Reading the interface of a minibinder, one mutant at a time

A phenylalanine on the target offers a binder both an aromatic ring to lean on and a backbone to hydrogen-bond with. It belongs to a mostly helical site on a carboxymuconolactone decarboxylase family protein from Pseudomonadota, paired here with a 66-residue, three-helix minibinder. Every structure and every shift in binding described here is a computational prediction, unconfirmed by measurement.

Target sequence: MAHAPGALSTYLHGMDWFRKESGFTPAEQEVVLLVISRINDCHYCVAAHSMIAEKVSKVPPQALQAIREGTAIDDPKLRALADFVKEMVESRGNPSQASLQSFTGAGYSEPQALQVVLAIAIKTLSNYTNHLFDTPMELAFASYALPAVTK

Starting binder sequence: VTKKQKREAIELYKDHLNRWAEQYEGQDDPDEDEYFSTLYREGQKAIEEAENDDEFLRAIIKFFFI

Mutations are always in the binder. Each mutant is built on and compared with the parent sequence, meaning the best design so far.

Q: Binder Phe65, in the C-terminal loop, nestles among target Ala7, Leu8, Tyr11, Ser126 and Thr129, with a backbone hydrogen bond to Asn130. What does F65W do?

A: Predicted affinity decreases. Tryptophan keeps those contacts and also reaches target Leu125, but its larger ring may fit the pocket less comfortably.

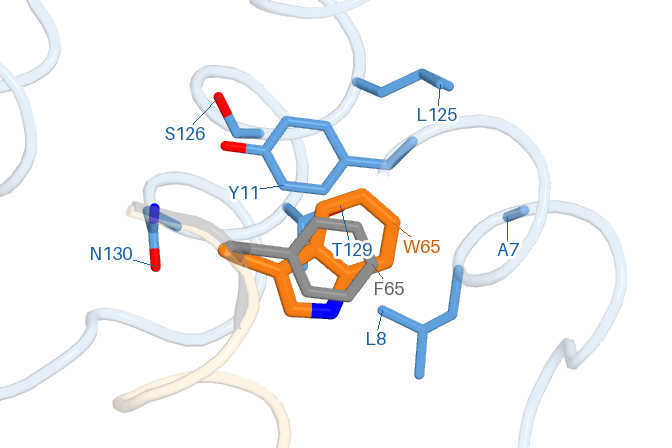
F65W is shown with the old side chain gray, the new one orange, and target residues including Leu8, Tyr11 and Leu125 blue. Dashes in these pictures mark polar contacts in a single prediction; the text goes by what most predictions agree on, which may be fewer bonds.

Q: In helix 3, binder Lys62 touches target Tyr44 and Thr135 and forms a salt bridge with Glu138, while binder Phe64 rests on target Leu8 and Leu12. How does K62T with F64L fare?

A: It ranks lower. Threonine retains only a backbone hydrogen bond to target Tyr44, whereas leucine keeps the phenylalanine's partners. The lost bridge and packing are plausible causes, though neither mutation is tested alone.

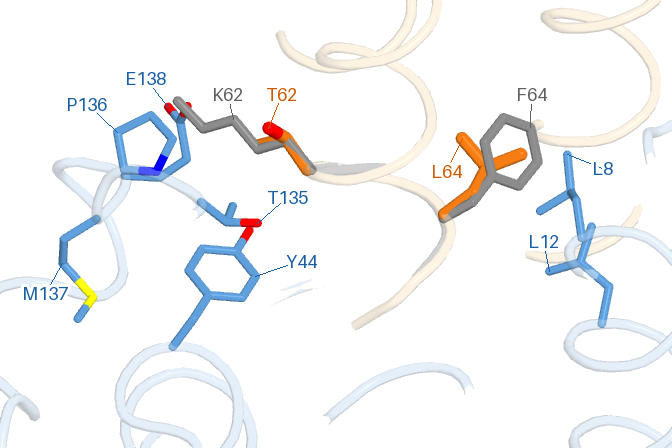
K62T and F64L appear with target Leu8, Leu12, Tyr44 and Glu138.

Q: Binder Gln5, in helix 1, only grazes target Ala2, and binder Lys62 pairs with target Glu138. What follows from Q5S with K62W?

A: Predicted affinity decreases. Serine makes no lasting contact. Tryptophan lies against target Tyr44 and Thr135 and adds a hydrogen bond to the tyrosine, but the salt bridge is gone. Both mutants lacking this lysine lose ground, suggesting that its charge matters.

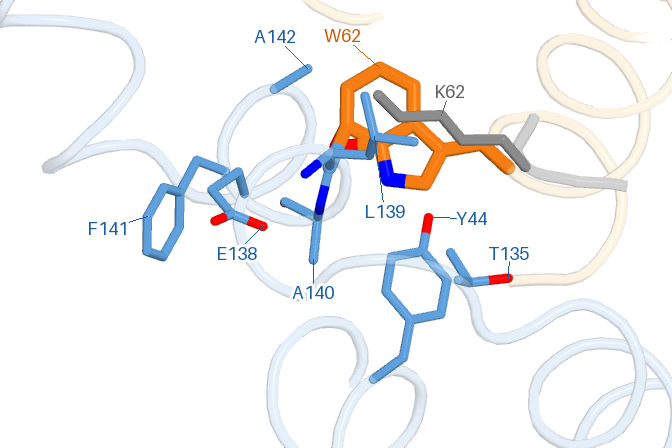
K62W is drawn beside target Tyr44, Thr135 and Glu138.

Q: Binder Leu12, in helix 1, meets the target's own Leu12. Where does L12G rank?

A: Lower than the parent sequence. Glycine gives up the hydrophobic contact, and its flexibility may also weaken the helix.

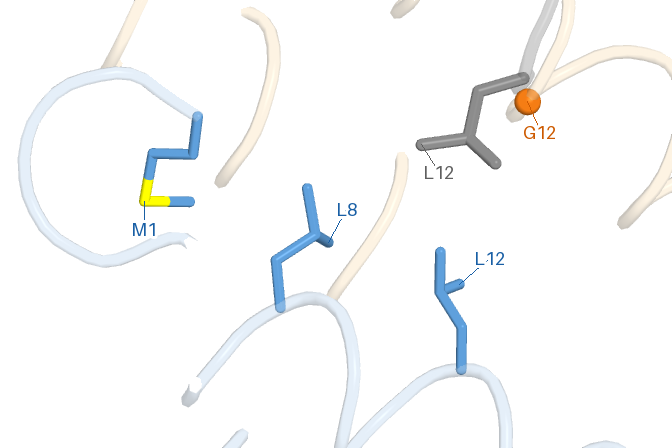
L12G is shown near target Met1, Leu8 and Leu12.

Q: Binder Gln23, in helix 1, lies against target Arg19 and hydrogen-bonds to Gln29. Binder Arg58, in helix 3, bonds to the backbone of target Phe133. What happens with Q23D and R58W?

A: The mutant ranks far lower. It cannot be placed reliably on the target, so there are no new contacts to interpret. Losing hydrogen bonds from separate helices could be responsible.

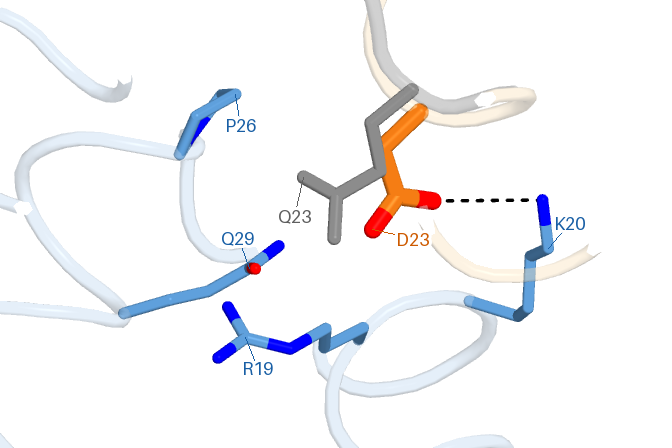
Q23D appears with target Arg19, Lys20, Pro26 and Gln29.

Q: Binder Glu42, in helix 2, sits near target Glu138. What does E42R do?

A: Predicted affinity increases greatly, and E42R enters the parent sequence. Arginine forms a salt bridge with target Glu138 and lies against it and Leu139, while binder Leu39 gains contact with target Phe141. Turning repulsion between like charges into attraction probably explains the size of the gain.

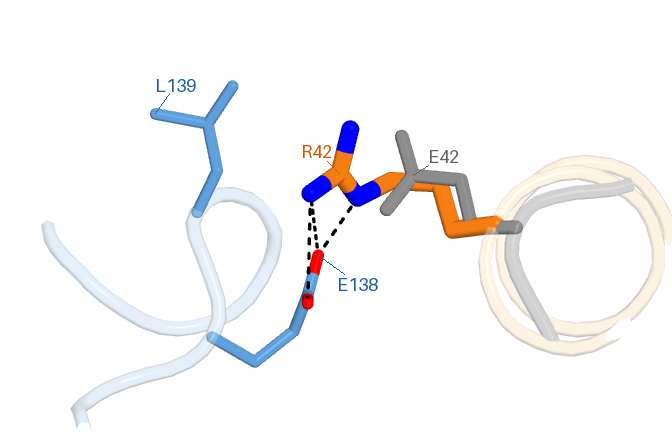
E42R is drawn with target Glu138 and Leu139.

Q: Binder Trp20, in helix 1, leans on target Arg19 and Ile52. How does W20F compare?

A: It ranks higher and is carried forward. Phenylalanine touches the same residues, so the contacts do not explain the gain. Perhaps the smaller ring settles between them more easily.

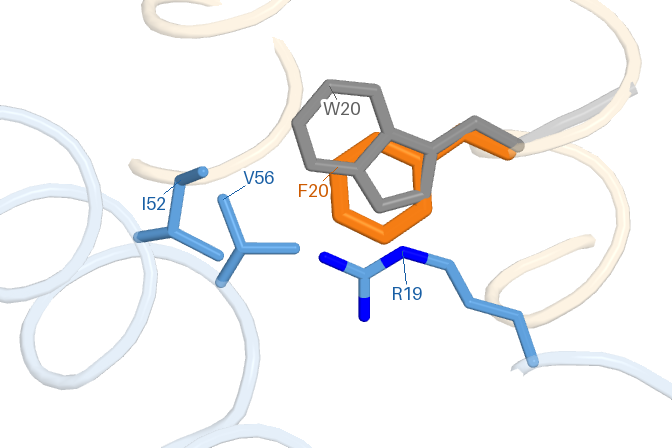
W20F is shown beside target Arg19, Ile52 and Val56.

Q: Binder Leu12 touches target Leu12, and binder Ile61, in helix 3, touches target Thr129 and Phe133. What comes of L12F with I61V?

A: Predicted affinity decreases. Both positions keep their partners, although binder Glu22 loses a salt bridge to target Lys20. The ring may be too bulky or the valine too short, and this pairing cannot say which.

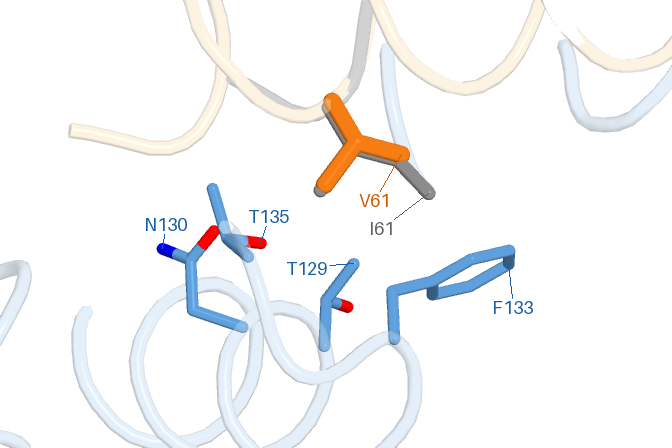
I61V appears with target Thr129, Asn130, Phe133 and Thr135.

Q: Binder Phe65 occupies the pocket lined by target Ala7, Leu8, Tyr11, Ser126 and Thr129. What about F65I?

A: It ranks far lower. Isoleucine no longer reaches target Ala7 or Thr129, and contacts shift elsewhere along the interface. Since tryptophan also ranks lower, the pocket seems to prefer the size and flat shape of phenylalanine.

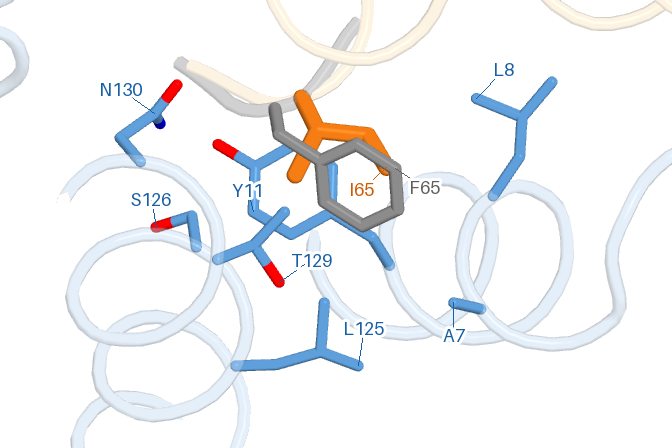
F65I is drawn among target Ala7, Leu8, Tyr11, Ser126 and Thr129.

Q: Binder Leu39, in helix 2, rests against target Phe141. What does L39M do?

A: The ranking holds about level, and leucine stays. Methionine makes the same contact, so either hydrophobic side chain appears adequate.

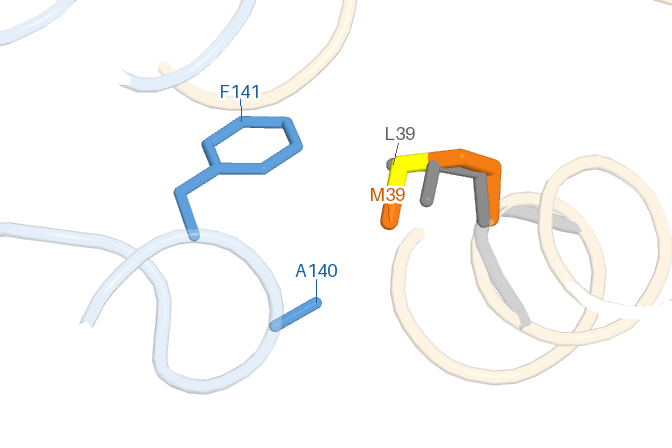
L39M is shown with target Ala140 and Phe141.

Q: Binder Gln44, in helix 2, has no persistent contact with the target. How does Q44K fare?

A: Predicted affinity is essentially unchanged, and the parent sequence is retained. Lysine finds no partner either, which probably explains the indifference.

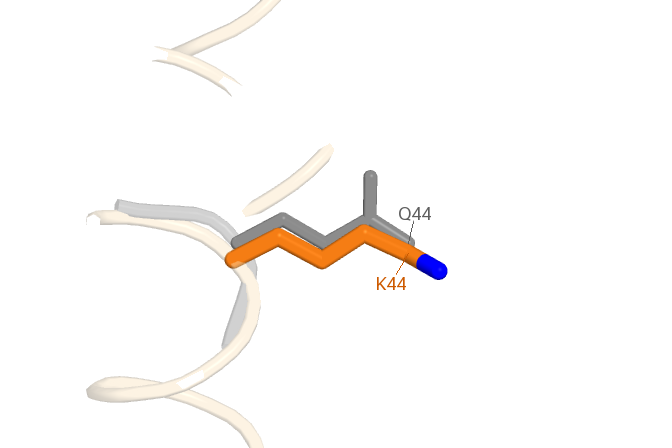
Q44K appears with no target residue near enough to draw.

Q: Binder Tyr35, in helix 2, covers target Met51, Ile52 and Val56, while binder Phe56, in helix 3, touches target Met1 and His3. What follows from Y35F with F56L?

A: The mutant ranks about the same and is not kept. Binder Phe35 covers the same patch, while Leu56 loses steady contact with the target. Unless their effects cancel, the hydroxyl and the contact with the target's N-terminus both seem dispensable.

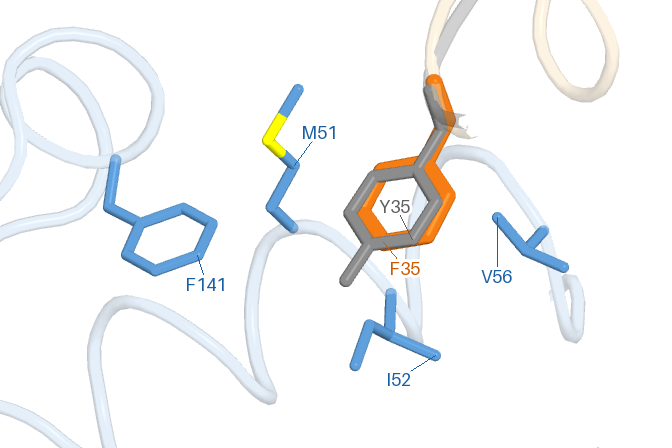
Y35F is drawn with target Met51, Ile52, Val56 and Phe141.

Q: Binder Glu32, in helix 2, lies against target Val56, and binder Gln44 has no regular target partner. How does E32V with Q44K compare?

A: Predicted affinity increases, and both mutations join the parent sequence. Valine keeps the contact with target Val56, and lysine remains unengaged. Because Q44K alone is neutral, E32V probably supplies the gain, by setting a nonpolar side chain against a nonpolar neighbor.

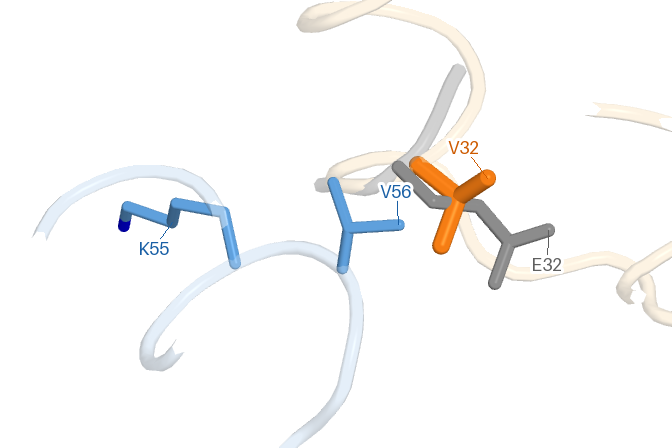
E32V is shown beside target Lys55 and Val56.

Q: Binder Val32 now meets target Val56, and binder Arg42 engages target Glu138 and Leu139. What happens with V32A and R42G?

A: The mutant ranks lower. Alanine still touches target Val56, but glycine loses the arginine's salt bridge and packing. Given the E42R result, that loss is the likelier cause, though the smaller alanine may contribute.

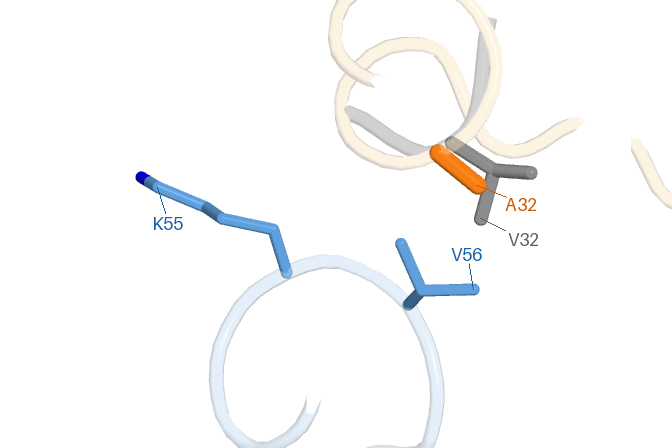
V32A appears with target Lys55 and Val56.

Q: Binder Ile61 contacts target Thr129 and Phe133, and binder Phe65 sits in the adjoining pocket by target Tyr11. What do I61Y and F65V do together?

A: Predicted affinity decreases sharply. Tyrosine keeps the isoleucine's partners, but valine leaves the pocket for target Tyr44, its backbone bonding to target Tyr11, His49 and Lys123. Farther away, binder Asp31 loses its salt bridge to target Lys58. The vacated pocket is a likely cause, in line with F65I, although I61Y may share the blame.

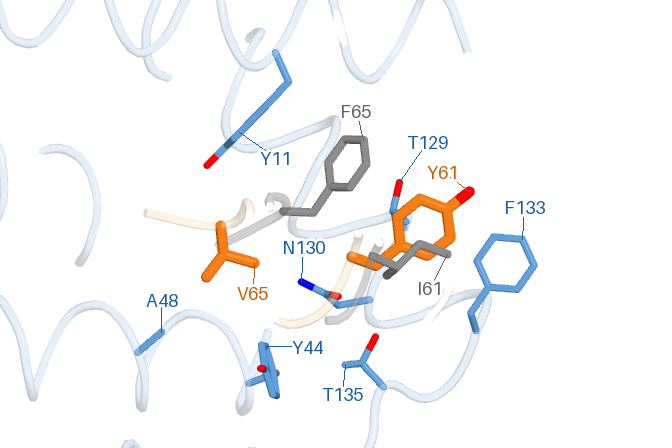
I61Y and F65V are drawn with target Tyr11, Tyr44, Thr129 and Phe133.

Q: Binder Gln23 hydrogen-bonds to target Gln29, and binder Val32 touches target Val56. Where does Q23T with V32W rank?

A: It ranks lower. Threonine trades the hydrogen bond for contact with target Lys20, and tryptophan stays on target Val56. Binder Asp31 gains a salt bridge to target Lys55, which is apparently outweighed by the lost bond, the added bulk or both.

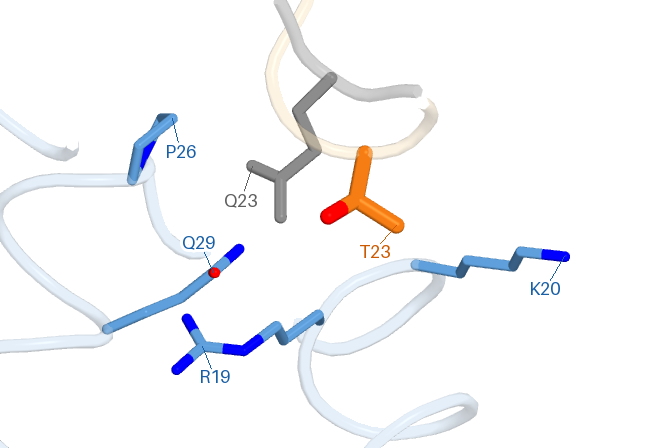
Q23T is shown near target Arg19, Lys20, Pro26 and Gln29.

Q: Binder Glu8, in helix 1, just brushes target Ala2. What does E8D do?

A: Predicted affinity stays about the same, and the mutation is not adopted. The shorter aspartate has no steady contact, suggesting that this peripheral position contributes little.

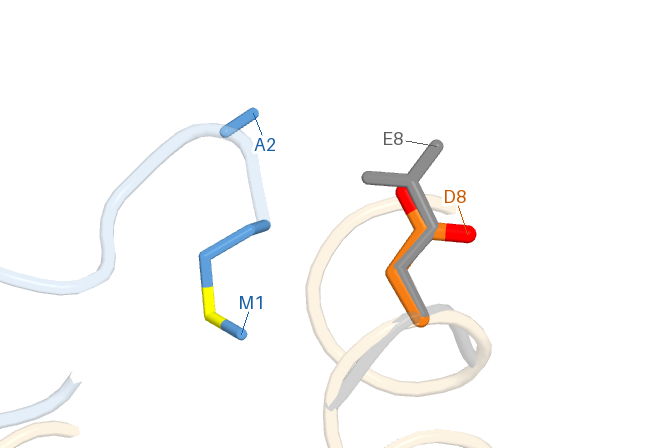
E8D appears with target Met1 and Ala2.

The best design of the series carries W20F, E32V, E42R and Q44K. It ranks far higher than the starting sequence, and its interface is predicted with confidence.

Final binder sequence: VTKKQKREAIELYKDHLNRFAEQYEGQDDPDVDEYFSTLYRRGKKAIEEAENDDEFLRAIIKFFFI

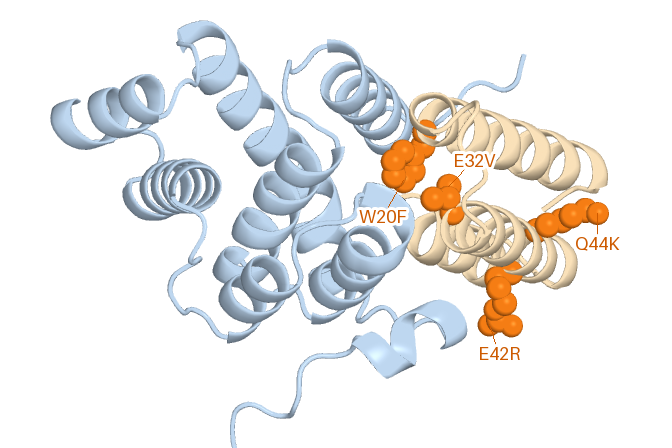
The final complex shows the target in pale blue and the binder in pale orange, with side chains that differ from the start as orange spheres.

For this target, the predictions favor phenylalanine at binder position 65, in the pocket around target Leu8, Tyr11 and Thr129. They also favor positive charge beside target Glu138, clearly from binder Arg42 and probably from Lys62.

Elsewhere they favor nonpolar side chains of suitable size: binder Leu12 on target Leu12, binder Phe20 on target Arg19 and Ile52, and binder Val32 on target Val56. Binder position 35 appears to accept tyrosine or phenylalanine, and position 39 leucine or methionine. Binder Gln23, Arg58, Ile61 and Phe64 seem worth keeping, although the evidence comes only from paired mutations.

The changes to avoid, by these predictions, are a larger ring or a branched aliphatic side chain at binder position 65, an acid facing target Glu138, and glycine where a helix presents a side chain to the target.